# Side-chain substitutions in a minibinder against a DUF559 domain

The target, a bacterial DUF559 domain-containing protein: MSKDIERLRGFARDMRRAPTEAEQRLWGVLRNRRLDKLKFRRQVPIGGFIADFVCMEAKLIVELDGSQHVDSPRDKARDSNLEERGFRVLRLWNDDVISDLESACATILAFARDPSLKQDWR

The starting design, an 80-residue minibinder: MSKELRRIVKKYSRRAMEAYLELILRGKASAYKAVLNIFAYNMRKAAQKKKLPLTRKEAKKYIKEALKEAEKLAKKIKKQ

Predicted starting complex, target first:
């Protein structure tokens, strides 16, 4: 097996297995219906992608981005696919979640309660 | 601040003001934090794409100023 293949496999495993601090903090307040009794699940496969957090009841996906994240054509195709399936995608920075968890939760709750709210507003 | 970053700040500040003004007029002022966070996110993302420095605190400061403008304009409209 080539060294390049071994590096790619290791990279994929690390990304799947290592939740960020922001993910851990947000899950702490989303789990067990703690946010307005909404049922959130984490690491949910949808349409060939893995969503960080999903509320099926609100058809809401919450994605946490690291400061190094750069949008790609795959990200655009992913969002379009999820929207065709009826989901809205809300994106938050990791450092926003870490710095102000209460505000992040208020944003999530507003999205869950009002289907007209969108990330790409105008 | 560079011309390009100033353009991004102006663009997303205007959009945030317009979005929040519409929400206030429809009785949805409680969405303040949601508007603040999504437009600050969008502004930072746009700056990141151009490799321009913009911190979380700076982006939120600019958006907060825009939302204050929306509140002032909403008061003027309601007085008429």
């Amino acid at each position: 097996m080539s060294k390049d293949i071994e590096r790619l496999r290791g990279f994929a495993r690390d990304m799947r297995r290592a939740p960020t601090e922001a993910e851990q903090r947000l899950w702490g307040v989303l789990r067990n219906r703690r946010l307005d009794k909404l049922k959130f699940r984490r690491q949910v496969p949808i349409g060939g992608f893995i969503a960080d957090f999903v509320c099926m009841e609100a058809k809401l996906i919450v994605e946490l981005d690291g400061s190094q994240h750069v949008d790609s054509p795959r990200d655009k195709a992913r969002d379009s696919n999820l929207e065709e399936r009826g989901f809205r995608v809300l994106r938050l920075w990791n450092d926003d979640v870490i710095s102000d968890l209460e505000s992040a939760c208020a944003t999530i709750l507003a999205f869950a309660r009002d289907p007209s709210l969108k990330q790409d507003w105008r | 601040m560079s011309k390009e970053l100033r353009r991004i700040v102006k663009k997303y500040s205007r959009r945030a003001m317009e979005a929040y003004l519409e929400l206030i007029l429809r009785g949805k002022a409680s969405a303040y934090k949601a508007v603040l966070n999504i437009f600050a996110y969008n502004m930072r993302k746009a700056a990141q794409k151009k490799k321009l420095p913009l911190t979380r605190k700076e982006a939120k400061k600019y958006i907060k100023e825009a939302l204050k403008e929306a509140e002032k304009l909403a008061k003027k409209i309601k007085k008429q």

The site on the target spans a helical stretch around Thr107, strand residues including Asp65 and Trp93, a loop around His69, and the C-terminal tail with Leu117 and Trp121. The binder lays its second helix across this surface, flanked by its first and third.

Every structure and outcome here comes from computation, and none from experiment. Each step makes one substitution in the best design so far, the incumbent, and is judged against it.

## Step 1: A31Y

What happens when Ala31, in the loop before the binder's second helix, becomes tyrosine? Computed binding goes up. Alanine makes no lasting contact, whereas the ring rests against the target's Ala110, Asp114 and Leu117, and the tyrosine hydrogen-bonds to Asp114. It probably helps by covering unused surface. Tyr31 is carried forward.

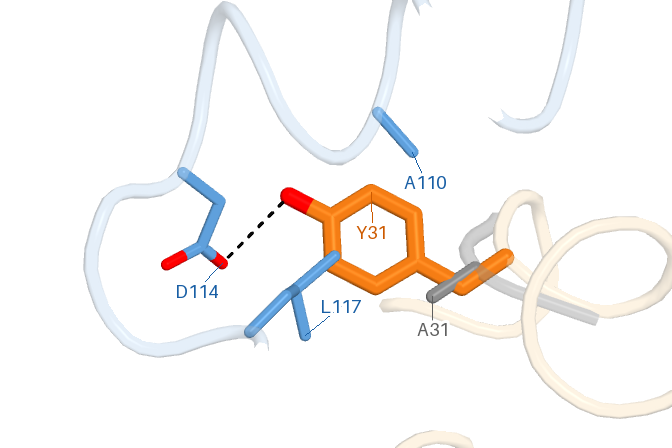
A31Y beside the target's Ala110, Asp114 and Leu117, with the old side chain gray, the new one orange and target residues blue. Dashes in these pictures mark polar contacts in a single prediction; only those that persist from model to model count as bonds in the text.

## Step 2: F39I

Can isoleucine replace Phe39 in the second helix? The substitution is predicted to destabilize the complex. Both side chains meet the target's Trp121, but a flat ring may suit that indole better. The binder also loses hydrogen bonds from Tyr31 to Asp114 and from Asn37 to the Ser103 backbone. Phe39 stays.

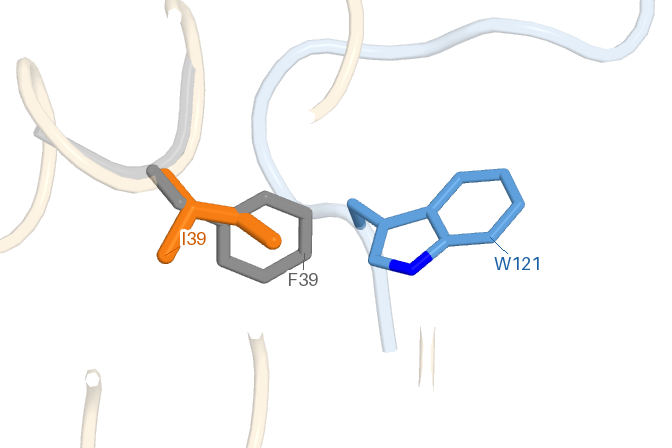
F39I with the target's Trp121.

## Step 3: A19Q

What about glutamine for Ala19, in the first helix? Computed binding rises. Alanine touches the target's Trp121, while glutamine lies against Leu117. Other contacts shift too: the binder's Tyr12 gains Trp121 as Leu23 and Val35 leave it, and Arg26 forms a salt bridge with Asp114 as Tyr31 loses its hydrogen bond there. The benefit may come from this wider rearrangement. Gln19 joins the incumbent.

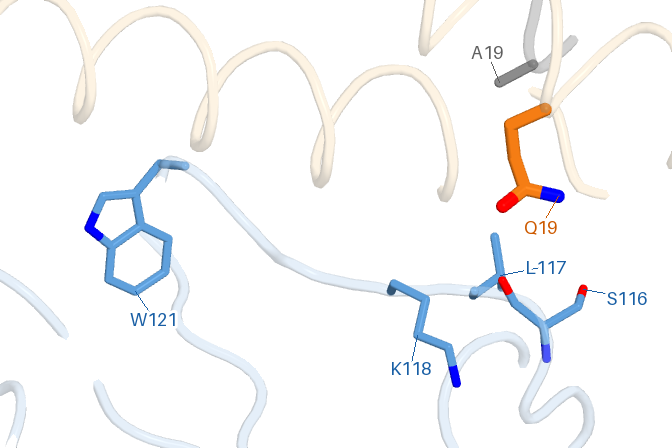
A19Q near the target's Leu117 and Trp121.

## Step 4: L25V

Does shortening Leu25, in the first helix, to valine matter? Computed binding is essentially unchanged. Neither residue keeps in touch with the target, which probably explains the indifference, although the binder's Lys45 loses its salt bridge to Asp65. The incumbent stands.

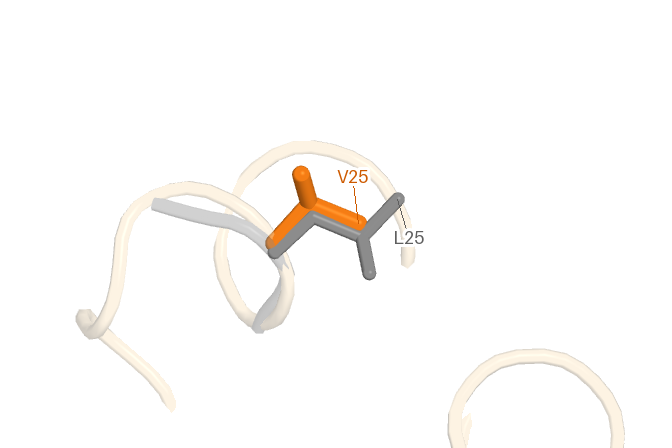
L25V, with no target residue near enough to draw.

## Step 5: K45W

Suppose Lys45, in the second helix, becomes tryptophan: what follows? Computed binding goes down. Lysine pairs with the target's Asp65, hydrogen-bonds to the His69 backbone and touches Trp121. Tryptophan leans on His69, Asp71 and Trp121 but makes neither polar link, so bulk seems a poor trade for charge in this acidic patch. Lys45 remains.

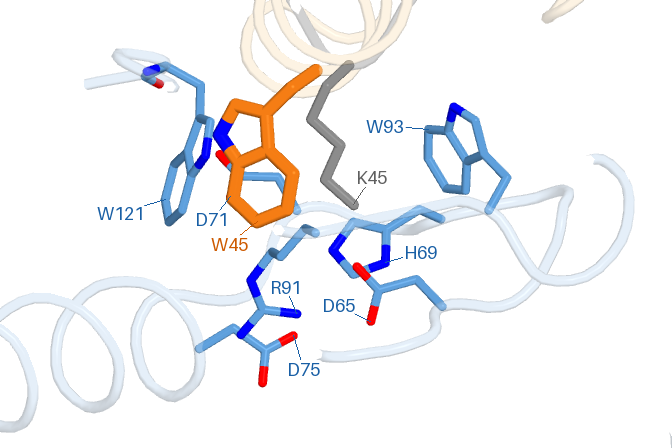
K45W among the target's Asp65, His69, Asp71 and Trp121.

## Step 6: R44N

How does asparagine fare in place of its neighbor, Arg44? It is predicted to destabilize the complex severely. Both residues contact the target's Trp93, though arginine's long, cationic side chain may cover the ring better, and asparagine is less comfortable in a helix. Hydrogen bonds from the binder's Tyr12 and Arg26 to the target's tail also disappear. Arg44 is kept.

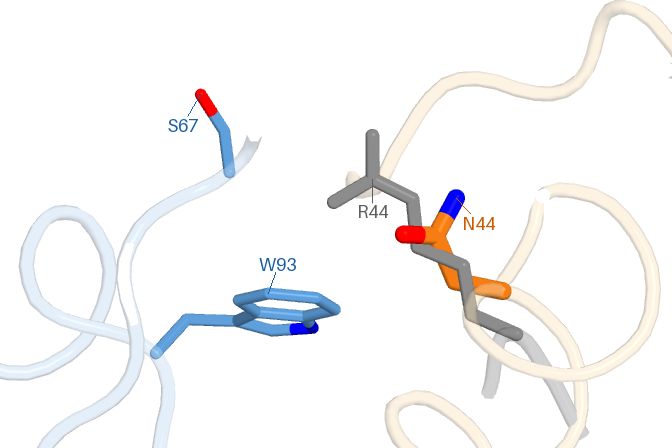
R44N beside the target's Ser67 and Trp93.

## Step 7: Q19I

What if Gln19, in the first helix, becomes isoleucine? Computed binding falls sharply. The residue leaves the target's Leu117 for Trp121, the partner alanine had. The binder's Tyr12 loses Trp121 and Arg26 loses Asp114, suggesting that much of the rearrangement from step 3 is undone. Gln19 stays.

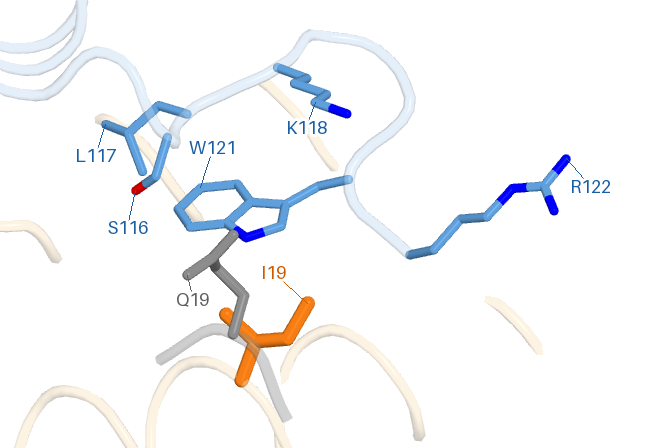
Q19I near the target's Leu117 and Trp121.

## Step 8: N42M

And methionine for Asn42, midway along the second helix? This is predicted to stabilize the complex. Both residues lie against the target's Gln119, Asp120 and Trp121, but a flexible, nonpolar chain may fit them more closely. Nearby, the binder's Asn37 settles against Thr107, Tyr41 reaches Leu92, and Lys45 adds a salt bridge to Asp71. Met42 enters the incumbent.

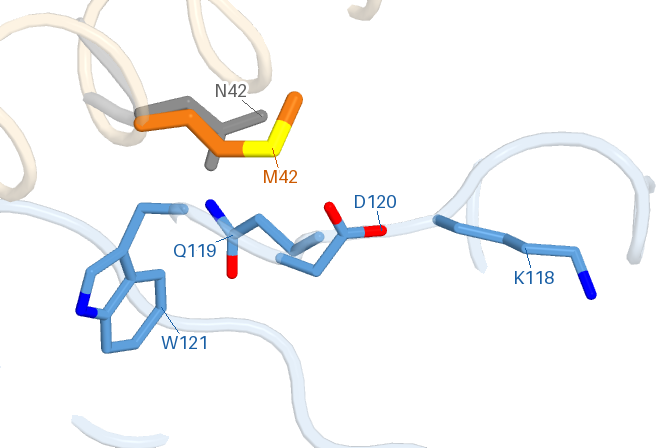
N42M against the target's Gln119, Asp120 and Trp121.

## Step 9: I38L

Is leucine interchangeable with Ile38 in the second helix? No, computed binding drops. Either isomer meets the target's Thr107, Phe111, Leu117 and Gln119, but the newly gained contacts of Asn37 with Thr107 and Tyr41 with Leu92 vanish. The position of the branch may affect how the helix sits. Ile38 is retained.

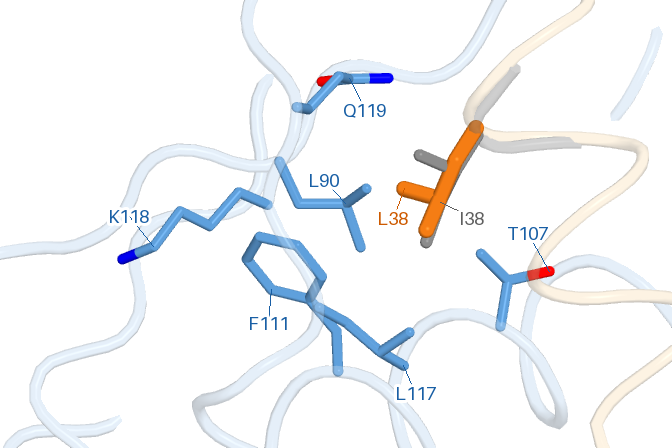
I38L amid the target's Thr107, Phe111, Leu117 and Gln119.

## Step 10: Q19L

What does leucine do in place of Gln19? The model predicts a less stable complex. Glutamine rests against the target's Leu117, which leucine only grazes, and no other contacts change. Making this position more hydrophobic apparently does not secure a closer fit. The incumbent holds.

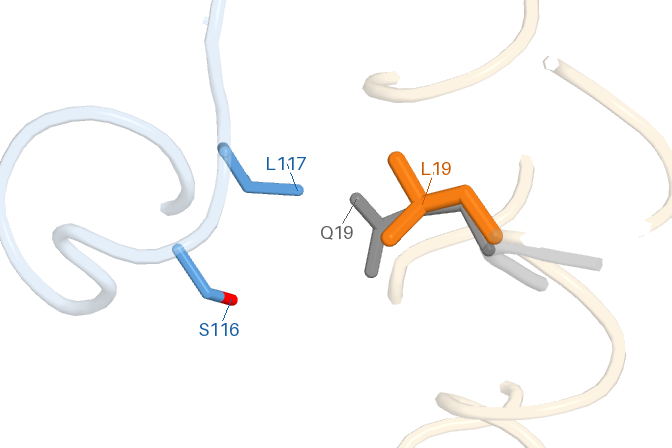
Q19L beside the target's Ser116 and Leu117.

## Step 11: A46V

What comes of enlarging Ala46, in the second helix, to valine? Computed binding stays about level. Alanine has no regular partner, and valine just brushes the target's Trp121. The binder's Lys49 picks up Asp71 and Trp121, but these peripheral contacts seem to add little. Ala46 stays.

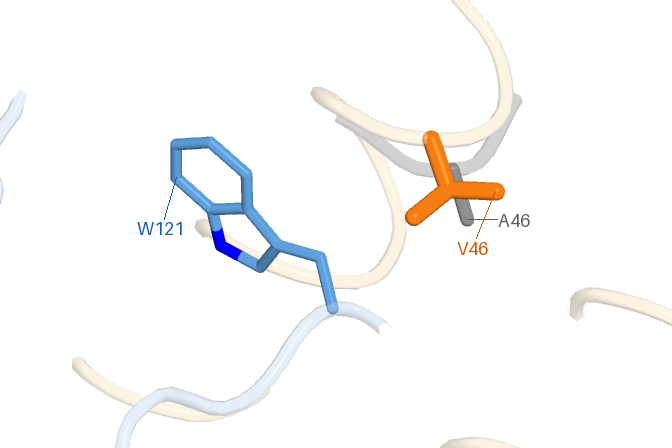
A46V with the target's Trp121.

## Step 12: Y41H

Can histidine stand in for Tyr41, in the middle of the second helix? Computed binding goes down steeply. Tyrosine hydrogen-bonds to the target's Asp65 and nestles among Asp65, Arg91, Leu92, Trp93, Gln119 and Trp121. Histidine keeps that bond and adds one to Gln119, yet its packing shrinks to Arg91, Leu92 and Trp93, and the binder's Met42 also loses Trp121. The smaller ring probably underfills the space. Tyr41 remains.

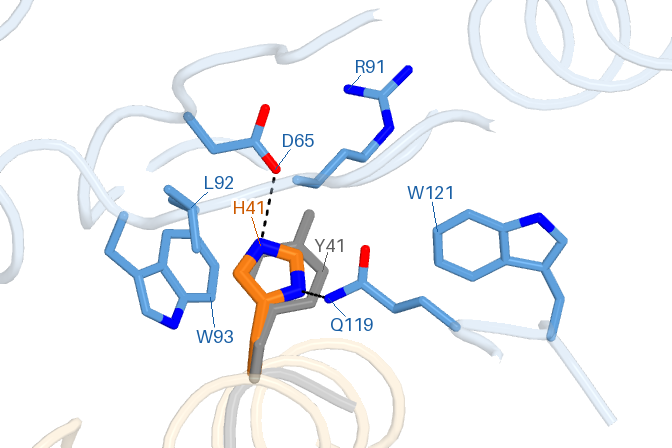
Y41H among the target's Asp65, Arg91, Leu92, Trp93, Gln119 and Trp121.

## Step 13: Y41W

Then how does tryptophan do at the same position? It is predicted to destabilize the complex, though less than histidine. The hydrogen bond to the target's Asp65 survives, but packing against Asp65 and Leu92 does not, and the binder's Lys45 loses Asp71 and Trp93. Together, the two variants suggest a space shaped for tyrosine, which is kept.

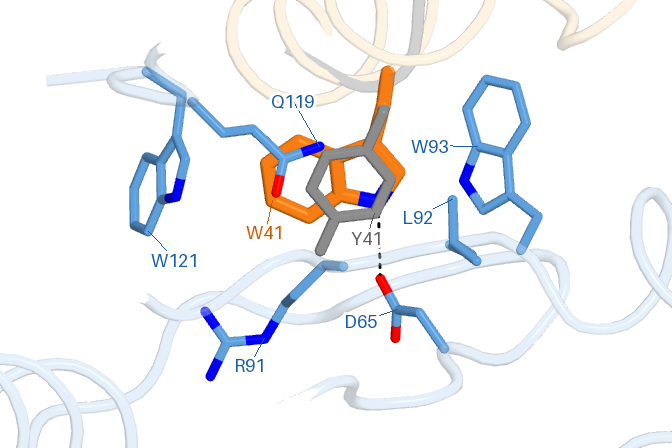
Y41W with the target's Asp65, Arg91, Leu92, Trp93, Gln119 and Trp121.

## Step 14: K45D

What if the charge of Lys45 is reversed with aspartate? Computed binding declines. The salt bridges to the target's Asp65 and Asp71 go, along with the His69 backbone bond and the Trp93 contact, leaving a faint touch on Trp121. A short acidic side chain is presumably ill suited to a patch of carboxylates. Lys45 stays.

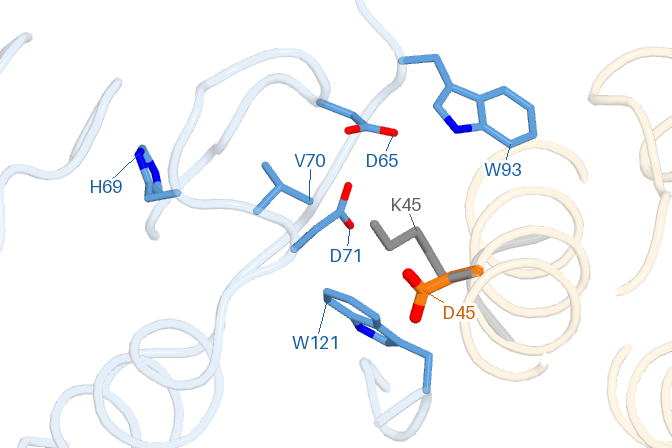
K45D near the target's Asp65, His69, Asp71 and Trp121.

## Step 15: Q19I

With Met42 now present, how does isoleucine fare at position 19? Again it is predicted to destabilize the complex greatly. It once more trades the target's Leu117 for Trp121, and the binder's Arg26 loses both Asp114 and Ser116. The repeated pattern suggests that this position influences how the first helix meets the tail. Gln19 is retained.

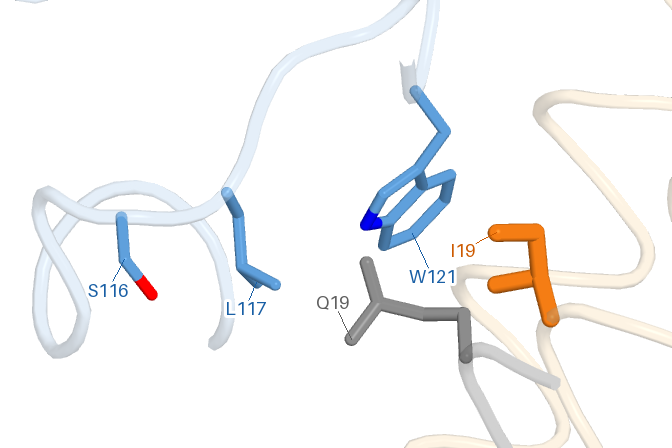
Q19I with the target's Ser116, Leu117 and Trp121.

## Step 16: K60L

What happens when Lys60, in the third helix, becomes leucine? Computed binding goes down. Lysine forms a salt bridge with the target's Asp96, while leucine finds no lasting partner. The binder's Arg56 also loses its packing against Trp93 and Asp96, so the charge may help hold this helix in place. The incumbent is unchanged.

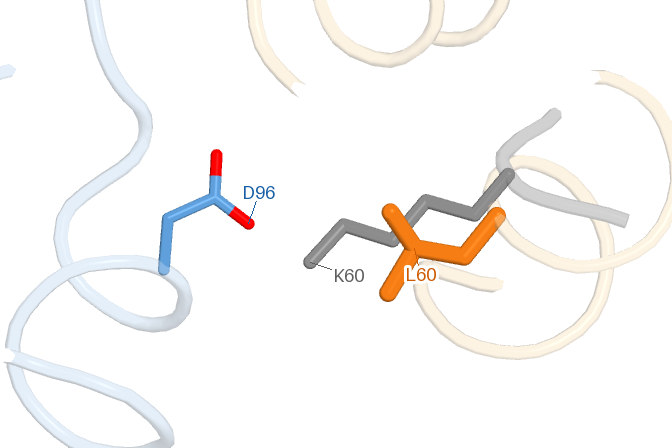
K60L beside the target's Asp96.

## Step 17: M42L

Would leucine serve for Met42 in the second helix? The predicted complex is less stable. Leucine meets the same target residues, Gln119, Asp120 and Trp121, but the binder's Gln19 and Ile38 lose Leu117, and Ile38 also loses Thr107. Methionine's unbranched chain may accommodate the tail better than either leucine or asparagine. Met42 stays.

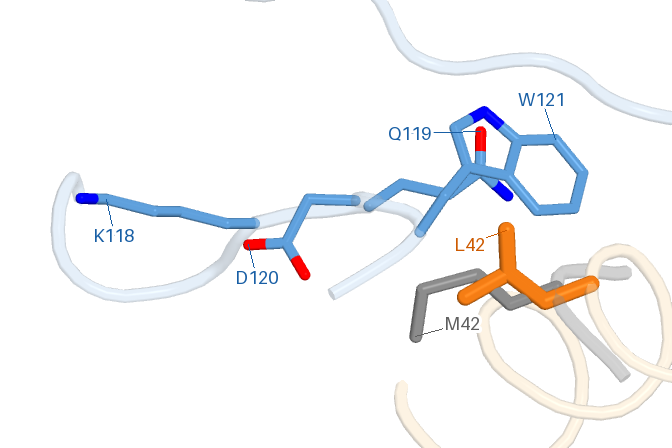
M42L against the target's Gln119, Asp120 and Trp121.

## Step 18: K45L

And leucine in place of Lys45? Computed binding plunges. Leucine holds on to the target's Trp121 but gives up Asp65, Asp71, His69 and Trp93. Like tryptophan and aspartate, it lacks the positive charge this patch appears to need, although the contacts do not explain why it fares worse than aspartate. Lys45 is kept.

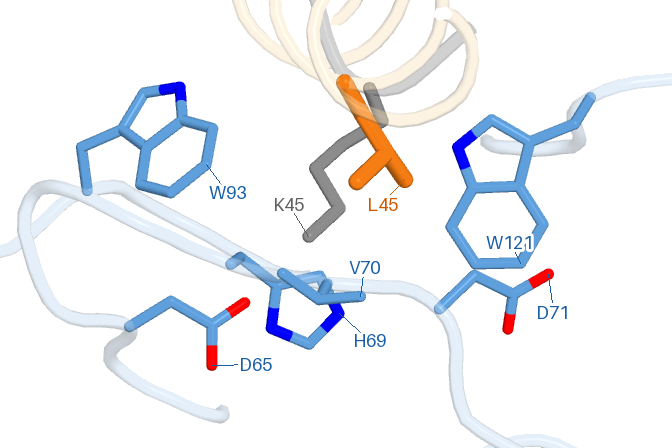
K45L near the target's Asp65, His69, Asp71 and Trp121.

## What this target wants from a binder

The best design carries A19Q/A31Y/N42M. Its computed binding is far above that of the start, and its interface is predicted with confidence.

Its sequence: MSKELRRIVKKYSRRAMEQYLELILRGKASYYKAVLNIFAYMMRKAAQKKKLPLTRKEAKKYIKEALKEAEKLAKKIKKQ

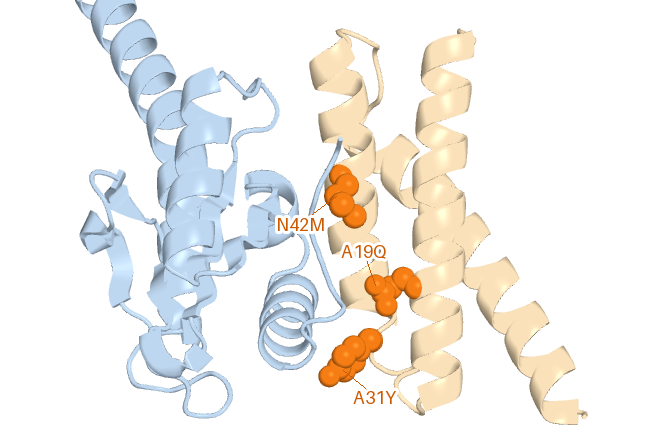
The final complex, with the target pale blue, the binder pale orange and the side chains that differ from the start as orange spheres.

The predictions favor a closely fitted second helix on the binder: Ile38 against the target's Phe111 and Leu117, an aromatic residue at 39, Tyr41 between Asp65 and Trp93, and flexible Met42 along the tail. They also favor long, positively charged side chains, with Arg44 against the target's Trp93, Lys45 between Asp65 and Asp71, and Lys60 beside Asp96. Toward the target's Leu117, they prefer tyrosine at binder position 31 and glutamine at 19.

The predictions argue against removing those charges, resizing the ring at 41, or placing branched hydrophobic residues at 19 or 42. Valine at 25 or 46 makes little computed difference. At positions 38, 39, 42 and 44, substitutions keep the same target partners and still lower computed binding, so the shape of a side chain appears to matter even when its partners stay the same.